# Reading a nanobody interface, one step at a time

The surface this nanobody covers is a stretch of β-strands and neighbouring loops, rich in hydrophobic side chains, on a bacterial DUF3293 domain-containing protein.

Target sequence: MTTSKQTCGAIISAYNPYSQQLSNEENLAAHELLRNSLLDYSYPMIESLNNDPANRWPTEKSFFVLGLNLNIVKLLGQQFDQNAIVWIGNDAIPRLILLR

Starting nanobody: QVQLQESGGGLVQAGGSLRLSCAASGRTSSTNFYGWFRQAPGKEREFVATIIVIVDVTYYTDSVKGRFTISRDNAKNTVYLQMNSLKPDDTAVYYCAASYNFFSFLFDPDNIDYWGQGTQVTVSS

Modelled complex:
């Protein structure tokens, strides 16, 4: 794989839409729906964890995906009612992108 | 340049815990990706855990999920690896790593920008 052309990535979660805590079962169901949506694009992805360093919010499962353009990532985040996504562009700096 | 100094290694019985520290110094403001690798005798260096420090997003290799936790102290430029429920198979030299590019930890470790000197962890049965 010639990976030097795919330097952009994104972190997307389906957990706790609009920052409203759901049950574990509801969050895992949304997580699997997001997985299926991401699999349609056939880009590399891994499961990641979004943590609150202040421990005031529970850890959320997320996906780290390579190769998607920013517009697609924003649409997925909006589809899953997320307030934001994390974008890592060509400069390798993680940025929070607000969706609302 | 960034310098990485590991500490906290040692000998521990199976089932025990250790906490590794990686103190980062130098030009750390642009290195957002930190992680841990390990190398057992006669084996290749393997990925353990990584953190994107600004957003506190973590990823772990399957064999350590639920047992190891990577974290960062924002004030100290220090990354930690809390290792619980240790097994003899966890015996290795553990290396701290830092990179300008997160993808290096998962897909291209030969392009990781900075390595520490390593700290020995030995888990006895």
């Amino acid at each position: 794989m010639t990976t030097s052309k795919q330097t952009c990535g994104a972190i997307i979660s389906a957990y706790n839409p609009y920052s409203q805590q759901l049950s574990n079962e509801e969050n895992l169901a949304a997580h699997e729906l997001l997985r299926n949506s991401l699999l349609d694009y056939s880009y590399p992805m891994i499961e990641s964890l979004n943590n609150d360093p202040a421990n005031r919010w529970p850890t959320e499962k997320s996906f780290f995906v390579l190769g998607l353009n920013l517009n697609i990532v924003k649409l997925l985040g909006q589809q899953f009612d997320q307030n934001a996504i994390v974008w890592i562009g060509n400069d390798a700096i993680p940025r929070l992108i607000l969706l609302r | 340049q960034v310098q990485l100094q590991e500490s906290g290694g040692g000998l521990v019985q199976a089932g025990g815990s250790l906490r590794l520290s990686c103190a980062a110094s130098g030009r750390t403001s642009s290195t957002n990706f930190y992680g841990w690798f390990r190398q057992a005798p006669g084996k290749e260096r393997e990925f353990v855990a990584t953190i994107i420090v600004i957003v506190d997003v973590t990823y772990y290799t399957d064999s350590v999920k639920g047992r190891f936790t990577i974290s960062r102290d924002n004030a100290k430029n220090t990354v930690y690896l809390q290792m619980n429920s240790l097994k003899p198979d966890d015996t290795a030299v553990y290396y701290c790593a830092a990179s300008y590019n997160f993808f290096s930890f998962l897909f291209d470790p030969d392009n990781i920008d900075y390595w520490g000197q390593g700290t020995q962890v030995t888990v006895s049965s």

Every structure here is a computer model, and every binding outcome is predicted from such models rather than measured. Residues are numbered sequentially along each chain, not by an antibody scheme. Each step makes substitutions in the binder and compares the result with the running best.

## 1. Positions 56 and 105

Aspartate 56 goes to asparagine and phenylalanine 105 to leucine. In CDR2, Asp56 hydrogen-bonds through its backbone to target Asn51 and touches Pro53; Phe105, in CDR3, makes no lasting contact. What is the predicted verdict?

Favorable: stronger predicted binding, so both carry forward. Asn56 keeps the backbone bonds and adds one to the backbone of target Asn51, plausibly because an amide can donate hydrogen where a carboxylate cannot. Leu105 stays clear of the target, but either substitution could contribute.

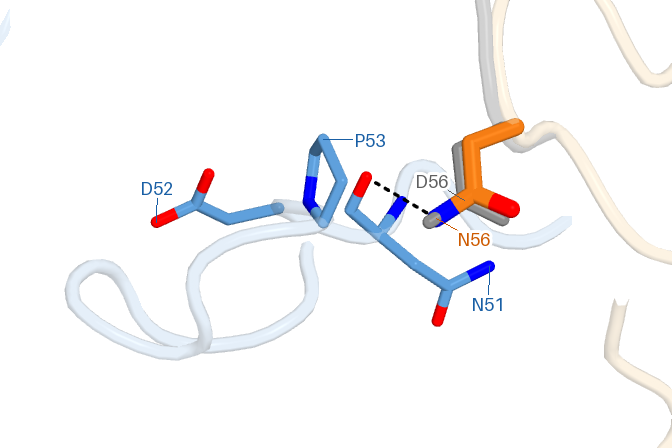
Aspartate 56 to asparagine near target Asn51, Asp52 and Pro53, with the old side chain gray, the new one orange and target residues blue. Dashes in these pictures mark polar contacts in a single prediction; the text follows the consensus of the predictions, so the two can differ.

## 2. Position 32

Asparagine 32, a CDR1 residue resting against target Pro94, goes to phenylalanine. Can you tell whether this improves or worsens predicted binding?

It improves it, and Phe32 joins the running best. The ring touches target Ile93 as well as Pro94, and this nonpolar spot probably suits it better than an amide.

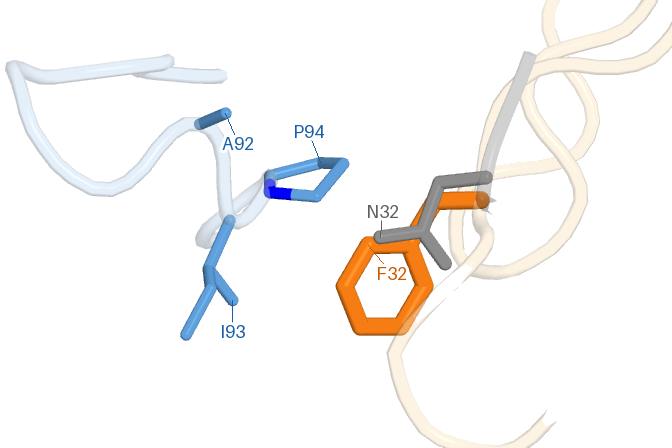
Asparagine 32 to phenylalanine beside target Ala92, Ile93 and Pro94.

## 3. Positions 32, 58, 102 and 106

Phenylalanine 32 goes to arginine, threonine 58 to leucine, phenylalanine 102 to asparagine and leucine 106 to valine. On the target, Phe32 touches Ile93 and Pro94, Thr58 hydrogen-bonds to Leu49 and Asn51, Phe102 covers Thr7 to Gly9, Phe64, Leu66 and Ile88, and Leu106 meets Ile46 and Phe64. Gain, loss or no change?

A large predicted loss, with no reliable placement of the binder. Putting polar groups on hydrophobic surface is a likely cause, though no single substitution can be blamed.

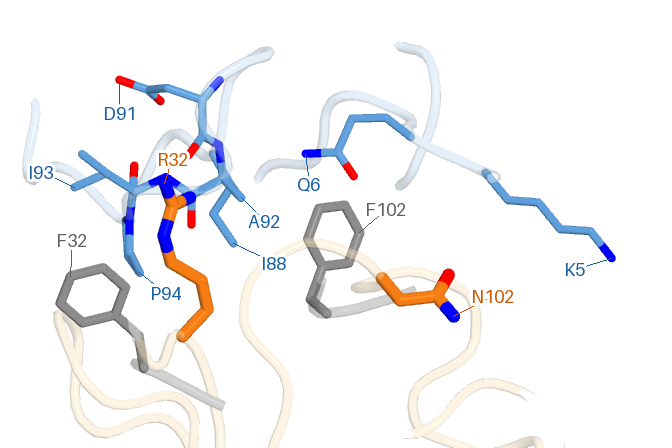
Phenylalanine 102 to asparagine and phenylalanine 32 to arginine, overlaid on the earlier pose near target Lys5, Gln6, Ile88 and Asp91 to Pro94.

## 4. Position 103

Phenylalanine 103, which leans from CDR3 against target Leu66, goes to glycine. Would this variant lose grip?

Yes, its predicted grip loosens sharply, and its position becomes uncertain. Glycine removes the ring and frees the backbone, which the loop may not tolerate with its present neighbours.

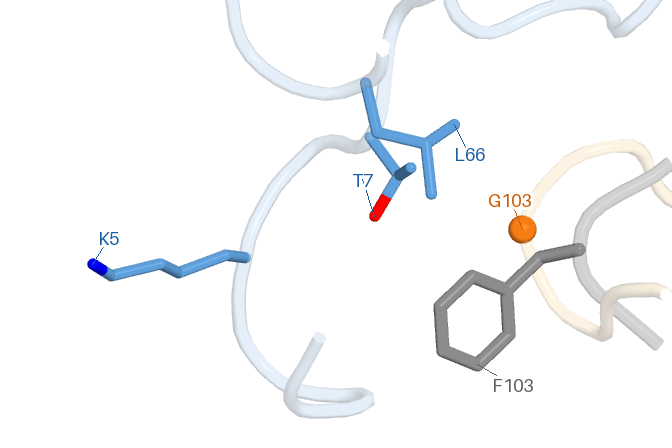
Phenylalanine 103 to glycine near target Lys5, Thr7 and Leu66.

## 5. Positions 33, 55, 100 and 102

Phenylalanine 33 goes to leucine, valine 55 to leucine, tyrosine 100 to valine and phenylalanine 102 to tyrosine. On the target, Phe33 touches Ile88, Ala92 and Pro94, Val55 meets Val86, Tyr100 grazes Ala92, and Phe102 covers the patch around Phe64. What is the verdict?

Unfavorable: much weaker predicted binding, without a trustworthy pose. Modest changes in shape may add up across the loops, but there are no new contacts to show which matters.

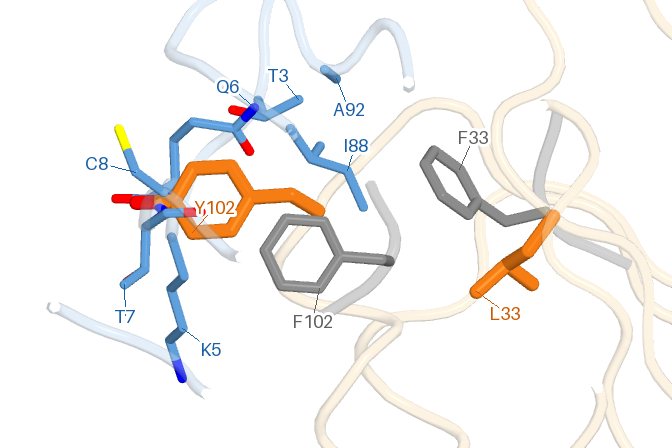
Phenylalanine 102 to tyrosine and phenylalanine 33 to leucine, overlaid on the earlier pose near target Thr3, Lys5 to Cys8, Ile88 and Ala92.

## 6. Positions 33 and 57

Phenylalanine 33 goes to tryptophan and valine 57 to alanine. Phe33 lies against target Ile88, Ala92 and Pro94, and Val57 against Ile11. Does predicted binding improve or worsen?

It worsens greatly, and the model finds no convincing arrangement. Tryptophan may crowd its site, alanine may leave a gap, or both.

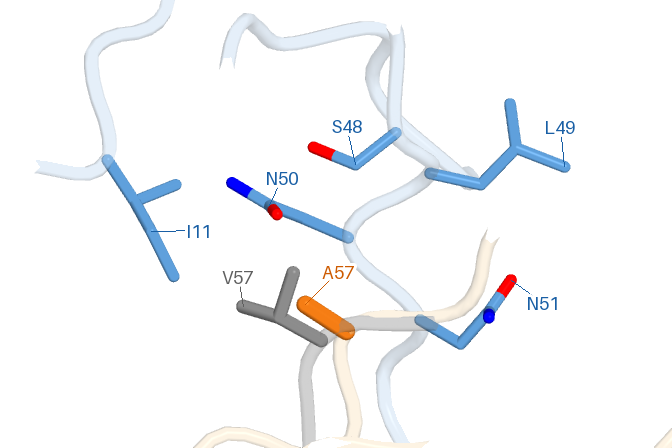
Valine 57 to alanine near target Ile11 and Ser48 to Asn51.

## 7. Positions 59 and 101

Tyrosine 59 goes to phenylalanine and asparagine 101 to aspartate. Tyr59 touches target Ile46 and Glu47, while Asn101 hydrogen-bonds to Gln6. Gain, loss or no change?

A predicted gain, and both are kept. Phe59 meets target Ile46, Ser48 and Phe64, while Asp101 gives up the hydrogen bond. Binder Phe103 picks up target Thr7, Cys8 and Phe64, although Phe33 leaves Ile88. The repacking may outweigh the lost bond.

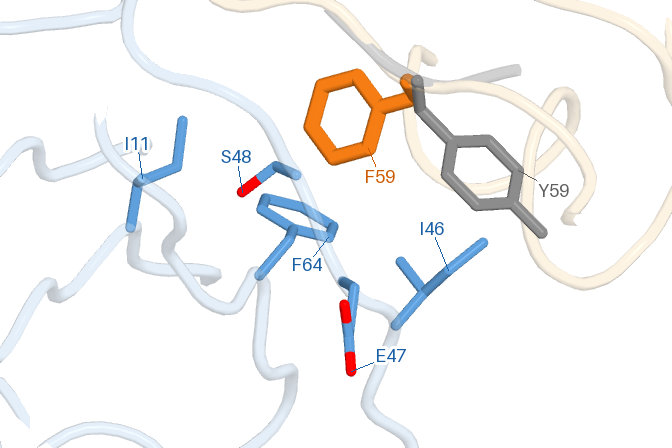
Tyrosine 59 to phenylalanine near target Ile11, Ile46 to Ser48 and Phe64.

## 8. Position 104

Serine 104, a CDR3 residue with no persistent target contact, goes to glutamate. Would the grip loosen?

No, the predicted grip stays about the same, so the running best keeps serine. Glu104 also fails to engage the target, presumably leaving its charge in solvent.

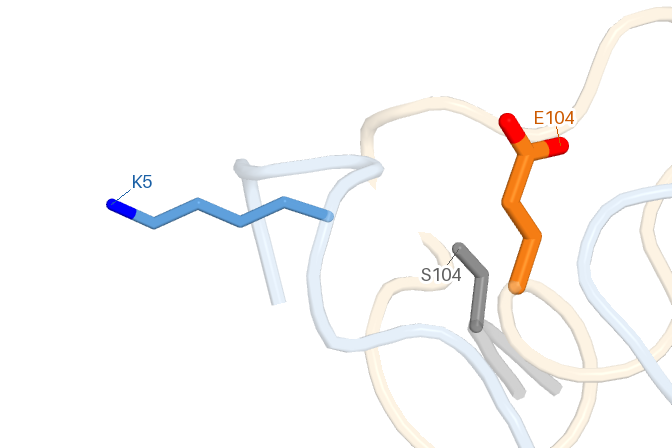
Serine 104 to glutamate, with target Lys5.

## 9. Positions 34, 54, 103 and 104

Tyrosine 34 goes to methionine, isoleucine 54 to serine, phenylalanine 103 to glycine and serine 104 to glutamate. Tyr34 and Ser104 are off the target, Ile54 touches its Pro94, and Phe103 now spans its Thr7 to Gly9, Phe64, Leu66 and Ile88. What is the verdict?

Favorable: predicted binding strengthens, and all four carry forward. The pose shifts. Met34 makes no contact, and Ser54, Gly103 and Glu104 only brush the target. Binder Phe32 gains target Ile88 and Ala92, and framework Phe47 gains Ile46, while binder Phe33 and Ile52 leave Pro94 and Val55 leaves Val86.

Gly103 alone is costly in step 4, and Glu104 alone is neutral in step 8. Their effects seem to depend on the surrounding sequence and pose.

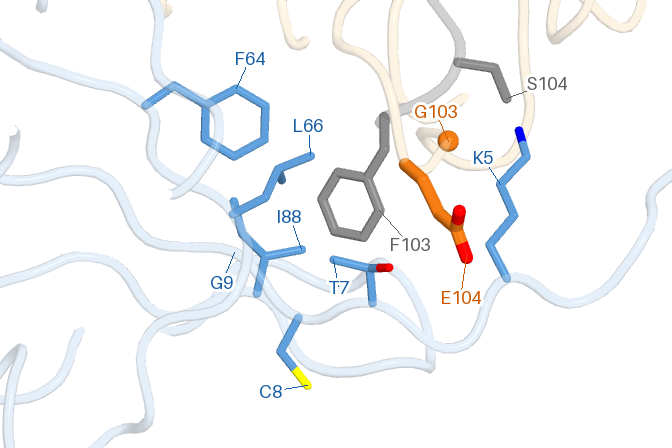
Phenylalanine 103 to glycine and serine 104 to glutamate near target Lys5, Thr7 to Gly9, Phe64, Leu66 and Ile88.

## 10. Position 59

Phenylalanine 59, in contact with target Ile46, Ser48 and Phe64, goes to glutamine. Is predicted binding better or worse?

Better, and Gln59 enters the running best. It keeps target Ile46 and Ser48, while binder Phe32 and Ile52 reach Phe64 and Leu106 reaches Pro44. A slimmer, flexible side chain may let the others settle closer.

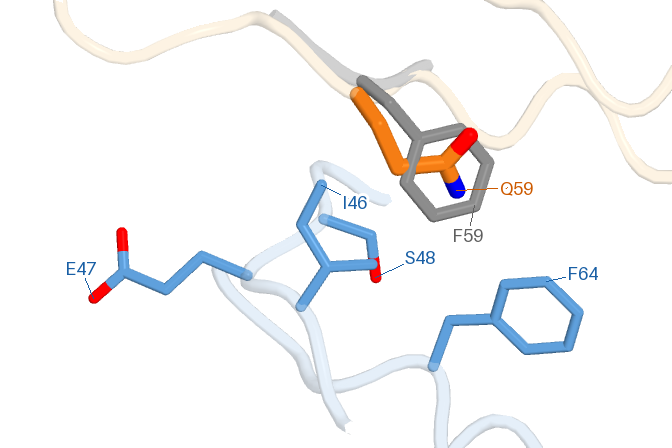
Phenylalanine 59 to glutamine near target Ile46 to Ser48 and Phe64.

## 11. Positions 57 and 59

Valine 57 goes to isoleucine and glutamine 59 to tyrosine. Val57 touches target Ile11 and Asn50; Gln59 touches Ile46 and Ser48. Gain, loss or no change?

A large predicted loss. Ile57 keeps the same partners, but Tyr59 trades Ser48 for Glu47. Binder Phe47, Asp101 and Phe102 lose target Ile46, Ala92 and Cys8, respectively. Added bulk at either position may prop the surfaces apart.

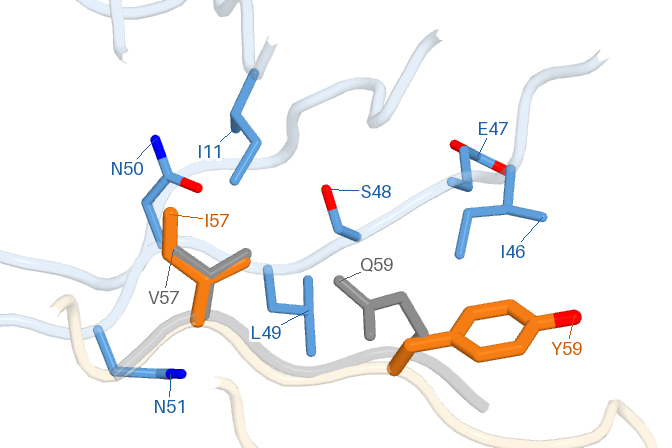
Valine 57 to isoleucine and glutamine 59 to tyrosine near target Ile11 and Ile46 to Asn51.

## 12. Positions 54, 58, 102 and 106

Serine 54 goes to arginine, threonine 58 to serine, phenylalanine 102 to tryptophan and leucine 106 to methionine. On the target, Ser54 skims Pro94, Thr58 bonds to Leu49 and Asn51, Phe102 covers its usual patch, and Leu106 spans Pro44 to Ile46, Phe64 and Leu66. Would the grip loosen?

Yes, it is predicted to. Arg54 reaches target Ile93 and Pro94, Ser58 preserves the bonds and Trp102 adds Ala92, but Met106 retains only Phe64. Binder Lys65 also loses its salt bridge to target Glu47. These losses may outweigh the added contacts.

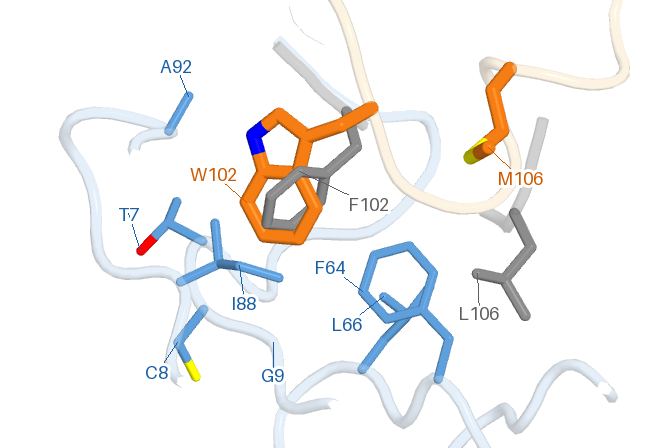
Phenylalanine 102 to tryptophan and leucine 106 to methionine near target Thr7 to Gly9, Phe64, Leu66, Ile88 and Ala92.

## 13. Positions 32 and 102

Phenylalanine 32 and phenylalanine 102 both go to tyrosine. They share target Phe64 and Ile88, with Phe32 extending to Ala92 and Pro94, and Phe102 to Thr7 through Gly9 and Leu66. What is the verdict?

Unfavorable: weaker predicted binding. Tyr32 comes off the target and Tyr102 holds only Phe64, while binder Phe33 takes over target Ala92 and Pro94. Hydroxyls need room and hydrogen-bond partners, which this patch probably offers poorly.

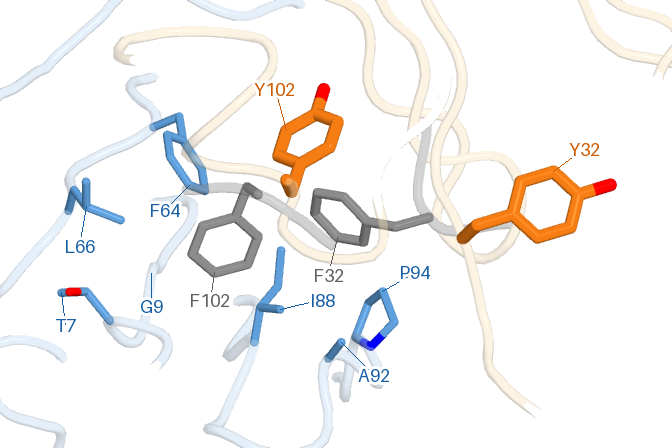
Phenylalanines 102 and 32 to tyrosine near target Thr7, Gly9, Phe64, Leu66, Ile88, Ala92 and Pro94.

## 14. Positions 52 and 56

Isoleucine 52 goes to valine and asparagine 56 to arginine. Ile52 touches target Phe64, and Asn56 hydrogen-bonds to Asn51. Does predicted binding improve or worsen?

It worsens greatly. Val52 still meets Phe64, but Arg56 only grazes target Leu49 and Asn51. The vanished hydrogen bonds are the likelier cause, though the substitutions are not tested separately.

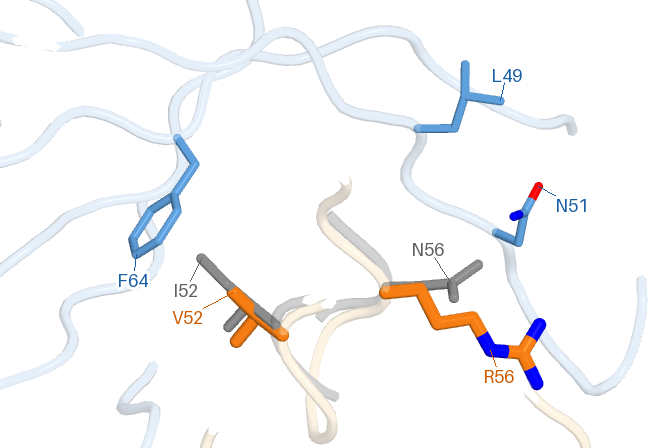
Asparagine 56 to arginine and isoleucine 52 to valine near target Leu49, Asn51 and Phe64, with the old binder overlaid on the new pose.

## 15. Position 103

Glycine 103, lightly touching target Thr7 and Leu66, goes to serine. Gain, loss or no change?

No real predicted change, so glycine stays. Ser103 brushes Leu66, and binder Glu104 gains a hydrogen bond to target Thr7 without evident benefit. In this pose, either small residue seems to fit.

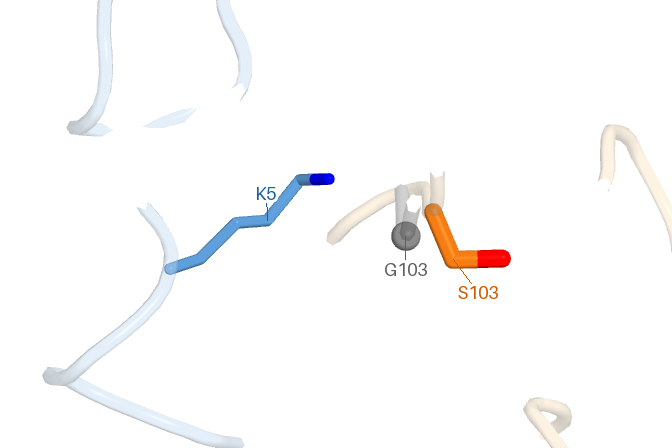
Glycine 103 to serine, with target Lys5.

## 16. Position 104

Glutamate 104, which skims target Thr7, Pro44 and Leu66, goes to serine. Would the grip loosen?

Yes, the predicted grip weakens. Ser104 keeps only a faint touch on Leu66. Unlike in step 8, glutamate here reaches the target, which may be why it now matters, though such light contacts explain little.

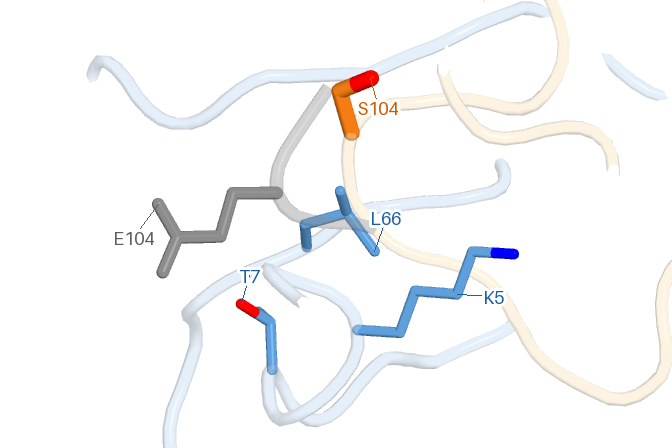
Glutamate 104 to serine near target Lys5, Thr7 and Leu66.

## 17. Positions 102 and 106

Phenylalanine 102 goes to isoleucine and leucine 106 to lysine. Both touch target Phe64 and Leu66; Phe102 also covers Thr7 to Gly9 and Ile88, and Leu106 covers Pro44 to Ile46. What is the verdict?

Unfavorable: predicted binding weakens. Ile102 loses target Thr7 and Gly9, and Lys106 disengages, plausibly to keep its charge in water. Binder Leu105 moves onto target Pro44 to Ile46 but apparently cannot compensate.

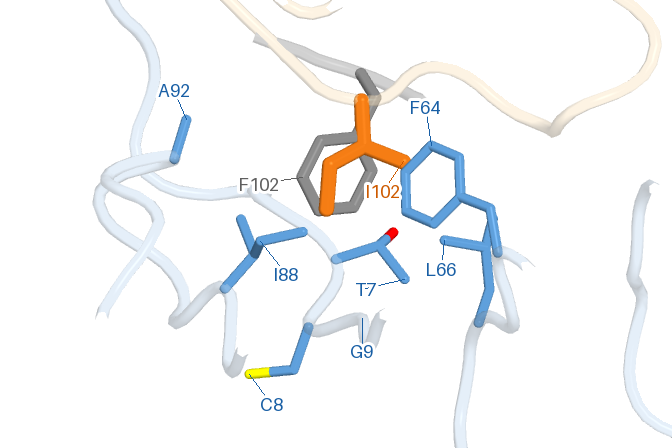
Phenylalanine 102 to isoleucine near target Thr7 to Gly9, Phe64, Leu66, Ile88 and Ala92.

## 18. Position 56

Asparagine 56, bonded to target Asn51 through both backbone and side chain, goes to histidine. Does predicted binding improve or worsen?

Neither; it looks neutral, and asparagine stays. His56 loses the side-chain bond but keeps the backbone bonds and touches target Pro53. Together with step 14, this suggests that the backbone pairing matters most.

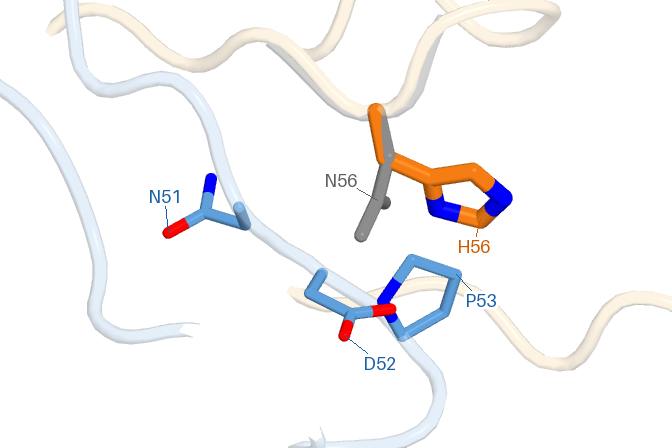
Asparagine 56 to histidine beside target Asn51, Asp52 and Pro53.

## 19. Positions 32 and 102

Phenylalanine 32 and phenylalanine 102, which flank target Phe64 and Ile88, both go to leucine. Gain, loss or no change?

Essentially no predicted change, so the rings remain. Leu32 keeps target Ile88, Ala92 and Pro94, Leu102 keeps Thr7, Phe64, Leu66 and Ile88, and binder Gly103 gains a backbone hydrogen bond to Thr7. Nonpolar character and fit appear to count for more than aromaticity.

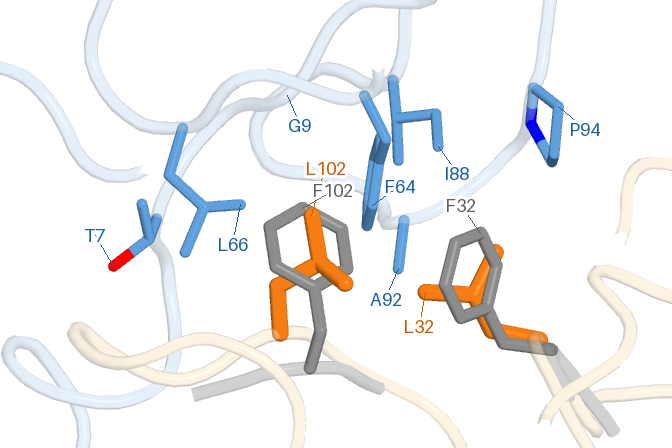
Phenylalanines 102 and 32 to leucine near target Thr7, Gly9, Phe64, Leu66, Ile88, Ala92 and Pro94.

## What this target wants

The overall best comes from step 10 and carries the substitutions of steps 1, 2, 7, 9 and 10. It has a confidently modelled interface and is predicted to bind far better than the start.

Its sequence: QVQLQESGGGLVQAGGSLRLSCAASGRTSSTFFMGWFRQAPGKEREFVATIIVSVNVTQYTDSVKGRFTISRDNAKNTVYLQMNSLKPDDTAVYYCAASYDFGELLFDPDNIDYWGQGTQVTVSS

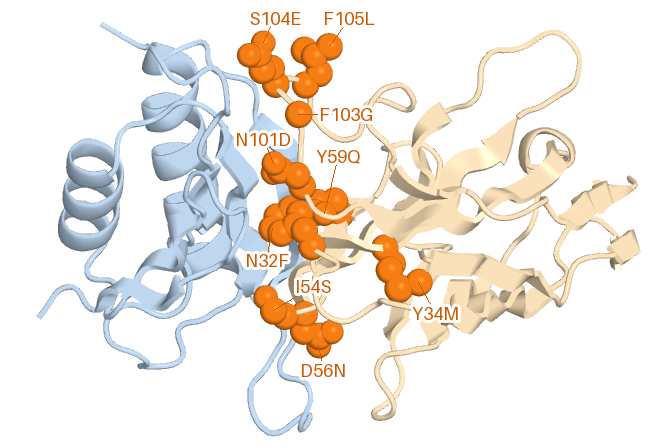
The final complex, with the target pale blue, the binder pale orange and side chains that differ from the start as orange spheres.

The predictions favor nonpolar cover around target Phe64, Leu66 and Ile88. Binder positions 32 and 102 supply it with phenylalanine, or about equally with a pair of leucines. Binder Leu106 extends it to target Pro44 through Ile46, supported by Phe107, Phe47 and Ile52.

They also favor CDR2 backbone pairing with target Leu49 and Asn51, using asparagine or histidine at binder position 56, valine at 57 and threonine at 58. Nearby, binder Gln59 does better than phenylalanine, and Lys65 forms a salt bridge with target Glu47. In the final pose, a small residue at binder position 103 and glutamate at 104 suit the loop.

The predictions argue against polar or charged groups at binder positions 32, 102 and 106, arginine at 56, and extra bulk at 57 and 59. These warnings come mostly from combined substitutions, so they are less certain for any single position.